Side-chain replacements in a minibinder designed against a Burkholderia DUF1488 protein

The target is a DUF1488 family protein from Burkholderia, and the sequence used here may represent one domain of it.

Target sequence: MTKTSWEPAMSQGIEFVRKWDTTGDAVRFRVRVDGQDHDGRISHTALIFVSGQNPQTIDYGKAFSENLQKILEIVDWVIRRGAINPDGFWISERDVRRRP

The binder is a miniprotein of 94 residues.

Starting binder sequence: NIRDYLNKDEFEKFVKYAAEAILKELNNKKGKETITIRPAKGGNLKVIIEDEDGEEEEDEYTPEDLSLLIMAKAPKPSKEAKKVVKEIKKKLQQ

Backbone model:
Amino acid sequence: MTKTSWEPAMSQGIEFVRKWDTTGDAVRFRVRVDGQDHDGRISHTALIFVSGQNPQTIDYGKAFSENLQKILEIVDWVIRRGAINPDGFWISERDVRRRP
Amino acid sequence: NIRDYLNKDEFEKFVKYAAEAILKELNNKKGKETITIRPAKGGNLKVIIEDEDGEEEEDEYTPEDLSLLIMAKAPKPSKEAKKVVKEIKKKLQQ
């Protein structure tokens, strides 16, 4: 895969590290941006919106994995806005609906 | 306008469940926000979120997206919430 023009470092400067704990109301995961690890969460509701799947039957771990590239683009955008709190990043359905 | 599809009682119940779902998505730590939902152009709904300091954030949802949010935030929604969402879907398809 080759870059032919600079897309903001969102797709090139962020990598998925690992995920854990897909239960409760969110999936917890770690990304690496510019050599630094960031922990955070994506809400189950956000996963429903990003995947388009039925809330009553969705497999959140699978939805996360199948949509990982889009999720990383959103995380990169959120992190670059500087909206990181001590609990790490939080991706809501609004972030999915409003992603530029 | 969504009020063309829903009578007053149906609209009030829809708004109630939508506001509850929005509060849950914001975060479970605060819960002190005020949610105002009003009809917008084209059958959408304007959502205004006000924190305790009076700061406002505004968003616009389709009725379909609000219905999805209600169902997503209530994995075991009450029979009333299910009925409201079902009625919205039915009316929007026609």

The site on the target combines a nonpolar patch (Ile48, Phe49 and Pro55), a polar region (Ser43, Thr45, Ser92 and Glu93) and a basic helical face (Arg94, Arg97 and Arg98). The starting binder meets these mainly with its second helix, the end of its first helix and its third strand, respectively. All structures and outcomes below are computer predictions of binding, and none is an experimental measurement. Each variant is built from, and compared with, the best design up to that point, termed the parent sequence.

1. Glu25Lys/Glu57Gln alters two acidic binder residues. Glu25, in the first helix, hydrogen bonds to target Ser43 and the backbone of Glu93, and rests against Thr45, Ser92 and the like-charged Glu93. Glu57, in the third strand, forms salt bridges with target Arg94 and Arg98. The predicted effect is strongly negative, and the variant cannot be placed reliably on the target. Reversing one charge and removing another could each be costly, but their contributions cannot be separated.

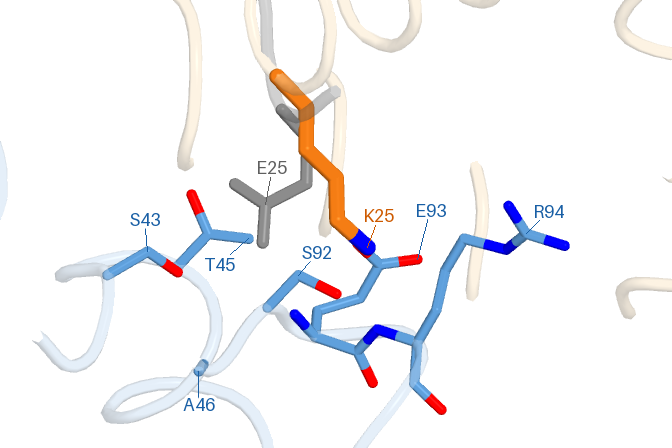
Glu25Lys superposed on the parent pose near target Ser43, Thr45 and Glu93, with the old side chain gray, the new one orange and target residues blue. Throughout, dashed lines are the polar contacts of just the one model drawn; only those that persist from model to model count as bonds in the text.

2. Glu25Met changes only the binder residue that hydrogen bonds to target Ser43 and the Glu93 backbone. This replacement is predicted to diminish binding greatly. No dependable binding mode emerges. Methionine avoids a like-charge pairing with Glu93 but lacks the carboxylate oxygens, which suggests that the hydrogen bonds matter more than any repulsion.

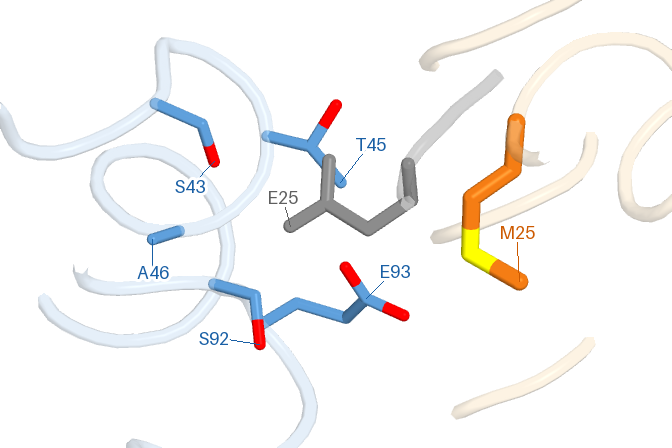
Glu25Met beside target Ser43, Thr45, Ser92 and Glu93.

3. Glu58Thr/Leu68Glu combines a strand position that only grazes target Arg94 and Arg98 with a second-helix leucine seated on target Ile48, Phe49 and Pro55. The variant is a far poorer predicted binder, with an uncertain orientation. Burying a charge against the nonpolar patch is a plausible cause, although the threonine may also contribute.

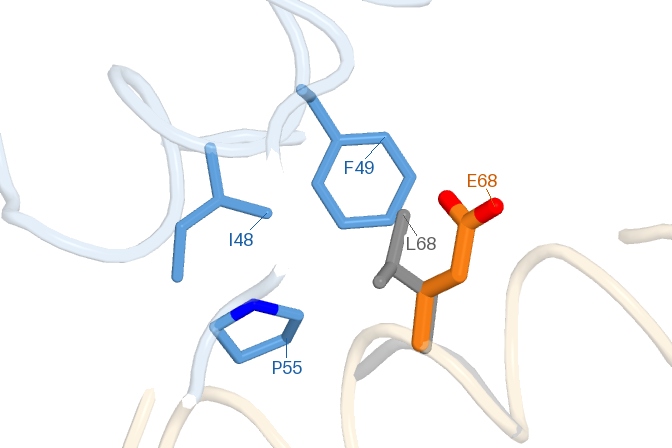
Leu68Glu superposed on the parent pose at target Ile48, Phe49 and Pro55.

4. Asp65Phe introduces an aromatic ring into the binder's second helix, where the aspartate lies against target Phe49. The modelled interaction gets much weaker, and no trustworthy complex is obtained. Although two phenyl rings can associate well, this position is also near target Arg97 and may suit an acidic group better than a bulky hydrocarbon.

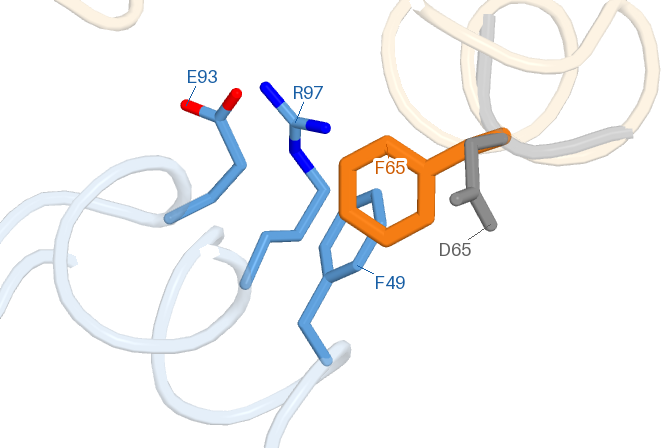
Asp65Phe superposed on the parent pose near target Phe49, Glu93 and Arg97.

5. Glu25Asn/Leu68Ser places a neutral amide at the binder position facing target Ser43 and Glu93, and a small hydroxyl side chain at the one covering Ile48, Phe49 and Pro55. It scores far below the parent sequence, and its placement is unresolved. Asparagine accepts hydrogen bonds less strongly than a carboxylate, while serine offers little nonpolar surface; either could account for the loss.

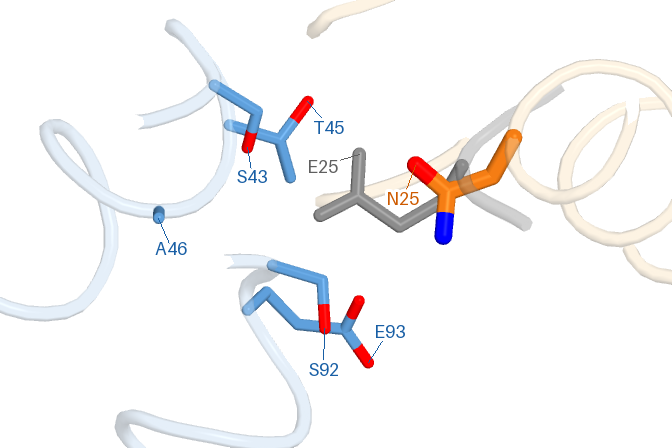
Glu25Asn superposed on the parent pose near target Ser43, Thr45 and Glu93.

6. Ala74Met enlarges a binder loop residue that has no persistent contact with the target. Predicted binding is essentially unchanged. The methionine also makes no lasting contact, so its extra surface probably goes unused, and the parent sequence is retained.

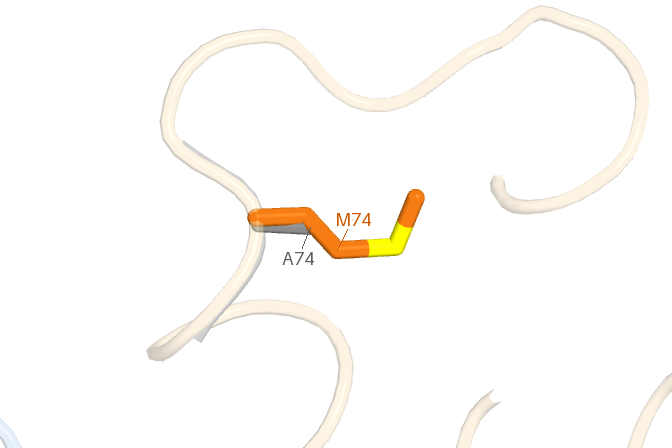
Ala74Met, with no target residue close enough to be drawn.

7. Asp59Tyr replaces the third-strand binder residue that forms salt bridges with target Arg94 and Arg97. The predicted effect is negative. Tyrosine lies against Arg94, Arg97 and Arg98 and hydrogen bonds to Arg98. Elsewhere, binder Leu26 reaches Arg94, and binder Glu25 loses its close like-charge approach to target Glu93. These apparent gains seem not to compensate for the lost charge pairing.

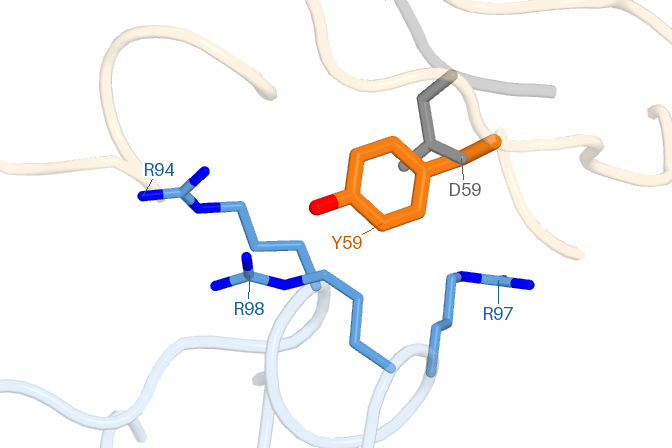
Asp59Tyr with target Arg94, Arg97 and Arg98.

8. Glu25Ala/Glu57Ile puts hydrocarbon side chains where the binder hydrogen bonds to target Ser43 and Glu93 and pairs with Arg94 and Arg98. Together, the replacements are predicted to diminish binding sharply, leaving no credible arrangement of the two chains. Neither side chain can reproduce the polar interactions of glutamate, though the share of each in the result is unknown.

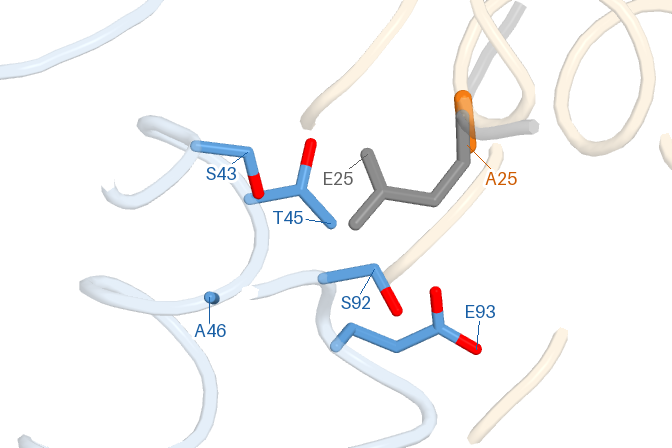
Glu25Ala superposed on the parent pose near target Ser43, Thr45 and Glu93.

9. Leu68Asn substitutes a polar residue of similar size for the binder leucine on target Ile48, Phe49 and Pro55. The result is a poorer predicted binder whose position on the target is uncertain. An amide would give up water contacts without finding good partners on this patch, so size alone is probably insufficient here.

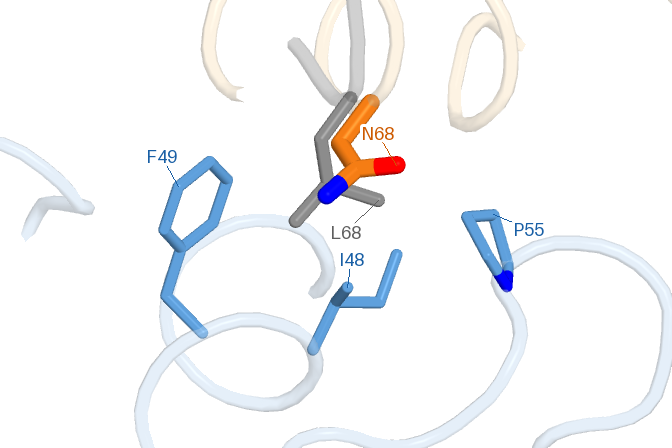
Leu68Asn at target Ile48, Phe49 and Pro55.

10. Lys29His/Leu68Trp changes a binder loop residue with no stable target contact and sets an indole at the position touching target Ile48, Phe49 and Pro55. The modelled interaction gets considerably weaker, and no reliable pose is found. Tryptophan may be too large for the space leucine occupies, but an effect of the histidine cannot be excluded.

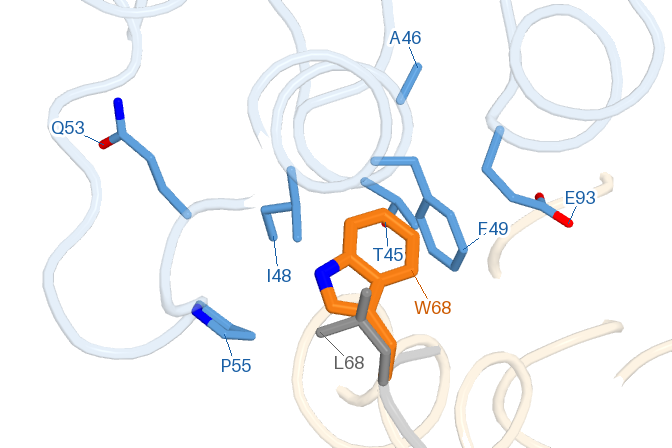
Leu68Trp superposed on the parent pose near target Ile48, Phe49, Gln53 and Pro55.

11. Glu25Asp shortens by one methylene the binder side chain that hydrogen bonds to target Ser43 and the Glu93 backbone. The predicted effect is positive, and this variant becomes the parent sequence. Aspartate keeps both hydrogen bonds and the contacts with Thr45 and Ser92, adds a backbone hydrogen bond with target Trp90, and in this model no longer crowds Glu93. Binder Glu57 gains packing against Arg98, while binder Asp59 loses its salt bridge to Arg97 and Glu60 its backbone hydrogen bond to the same arginine. The shorter side chain may allow a closer fit while preserving the carboxylate.

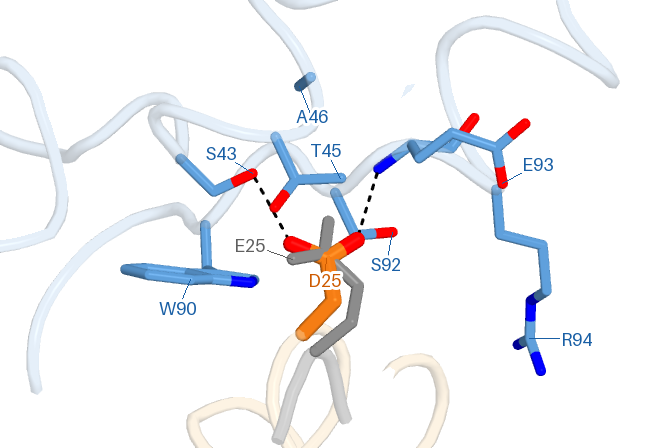
Glu25Asp with target Ser43, Thr45, Trp90, Ser92 and Glu93.

12. Glu57Phe/Tyr61Trp modifies two residues of the binder's third strand. Glu57 pairs with target Arg94 and Arg98, whereas Tyr61 hydrogen bonds to target Glu93 and lies against it and Arg97. The variant scores far below the new parent sequence and has no well-defined binding mode. Loss of the salt bridges, loss of the phenolic hydroxyl and added bulk are all possible causes.

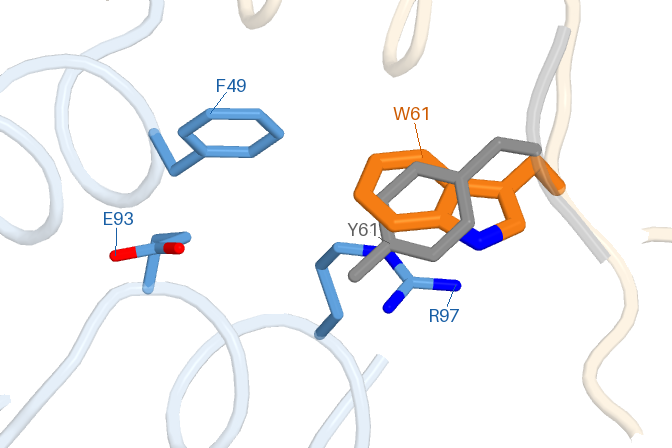
Tyr61Trp near target Phe49, Glu93 and Arg97.

13. Glu60Gln/Leu68Tyr neutralizes a binder residue in marginal contact with target Arg97 and places a phenol where leucine meets Ile48, Phe49 and Pro55. Predicted binding is greatly diminished, and the geometry of the complex is doubtful. As with tryptophan, the ring may fit the patch badly, although it again arrives with a second replacement.

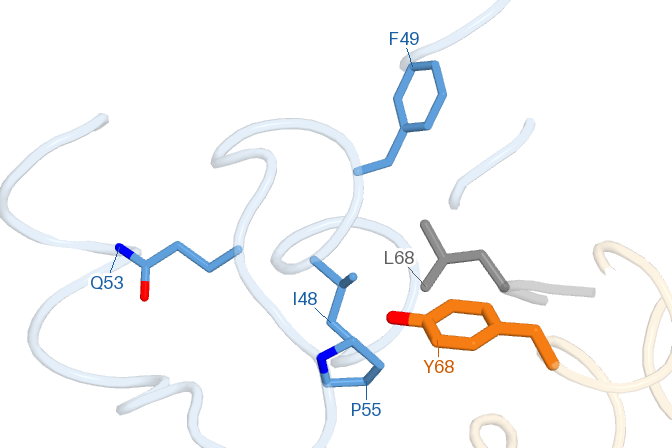
Leu68Tyr near target Ile48, Phe49, Gln53 and Pro55.

14. Glu60Ala/Tyr61Gln truncates the binder glutamate that brushes target Arg97 and exchanges the neighboring tyrosine, which contacts Glu93 and Arg97, for an amide. This is a much poorer predicted binder, for which no convincing pose is obtained. Glutamine can hydrogen bond but lacks a flat ring to lay against arginine. That may explain the result, as may the reduced negative charge of the strand.

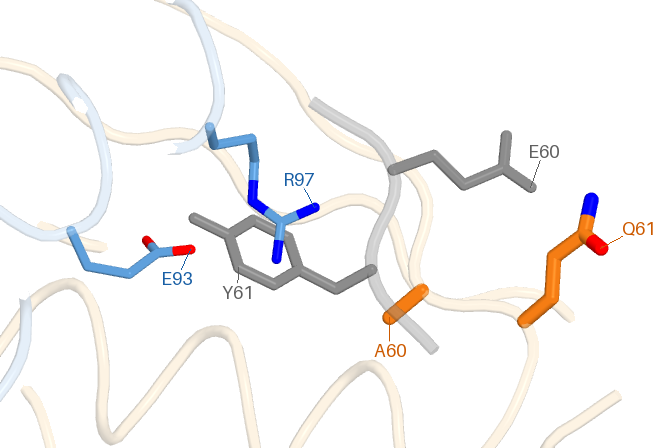
Glu60Ala/Tyr61Gln superposed on the parent pose near target Glu93 and Arg97.

15. Leu68Phe keeps the binder nonpolar opposite target Ile48, Phe49 and Pro55, but trades a branched side chain for a ring. The predicted effect is markedly negative, and the binder's placement becomes unreliable. Considered with Leu68Asn, this single replacement suggests that the patch requires both the hydrophobicity and the compact shape of leucine.

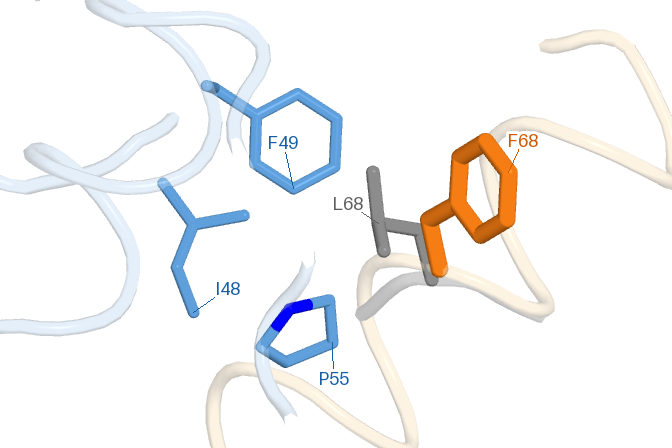
Leu68Phe superposed on the parent pose at target Ile48, Phe49 and Pro55.

16. Asn28Leu makes a binder loop residue hydrophobic at a position without sustained target contact. The modelled interaction gets much weaker. Leucine likewise stays clear of the target. Binder Asp59 and Glu60 recover their bonds to target Arg97 and binder Asp25 packs against Glu93, while binder Glu57 loses its packing on Arg98 and Asp65 loses a salt bridge that it makes to Arg97 in the parent sequence. These mixed shifts do not explain so large a change.

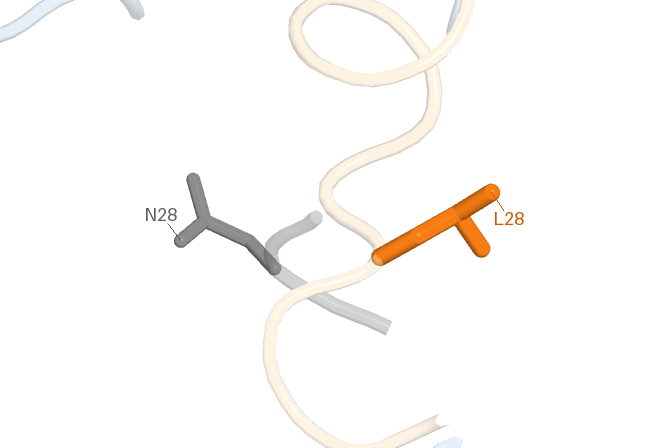
Asn28Leu with the parent binder superposed on the variant's pose, and no target residue near enough to be drawn.

17. Ile49Val/Asp65Glu trims a second-strand binder residue that touches target Arg94, and lengthens the second-helix acid that lies against target Phe49 and pairs with Arg97. The combination is predicted to boost binding, and both replacements are carried forward. Valine still touches Arg94; glutamate keeps the Arg97 salt bridge but leaves Phe49; and binder Ala72 gains a backbone hydrogen bond with target Thr45. The longer acid may reach its arginine more comfortably, but neither replacement is examined alone, so the gain belongs to the pair.

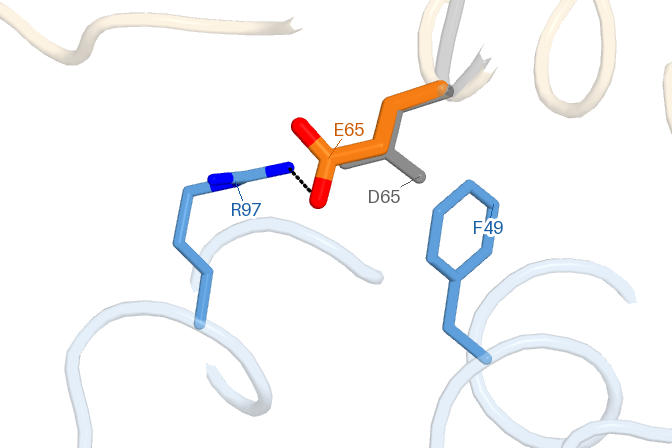
Asp65Glu with target Phe49 and Arg97.

The best design overall is Glu25Asp/Ile49Val/Asp65Glu. It scores far above the starting binder, and its interface is modelled with confidence.

Final binder sequence: NIRDYLNKDEFEKFVKYAAEAILKDLNNKKGKETITIRPAKGGNLKVIVEDEDGEEEEDEYTPEELSLLIMAKAPKPSKEAKKVVKEIKKKLQQ

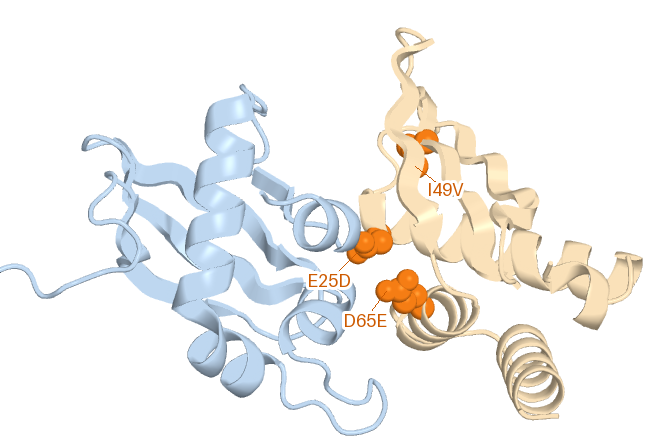
The final complex, with the target pale blue, the binder pale orange and side chains that differ from the start shown as orange spheres.

For the target's polar region, the predictions favor a short carboxylate at binder position 25, which hydrogen bonds to Ser43 and the Glu93 backbone. Aspartate is preferred to glutamate, although it is again close to the charge of Glu93 in the final model, so relief of repulsion is a doubtful explanation. Every variant with a neutral or basic residue here is a much poorer predicted binder, with only methionine examined alone.

On the nonpolar patch of Ile48, Phe49 and Pro55, the predictions favor leucine at binder position 68, supported by Leu69 against Phe49 and Ala72 against Thr45. Polar, charged and aromatic alternatives at position 68 are best avoided, the clearest evidence coming from asparagine and phenylalanine.

Opposite target Arg94, Arg97 and Arg98, the predictions favor acids at binder positions 57, 59 and 65, with Tyr61 linking target Glu93 and Arg97. Glutamate at position 65 is favored in combination with valine at 49, and the evidence for positions 57 and 61 comes only from double replacements. What this face appears to want is complementary charge, and exchanging its acidic partners for aromatic rings is disfavored even where the ring makes new contacts.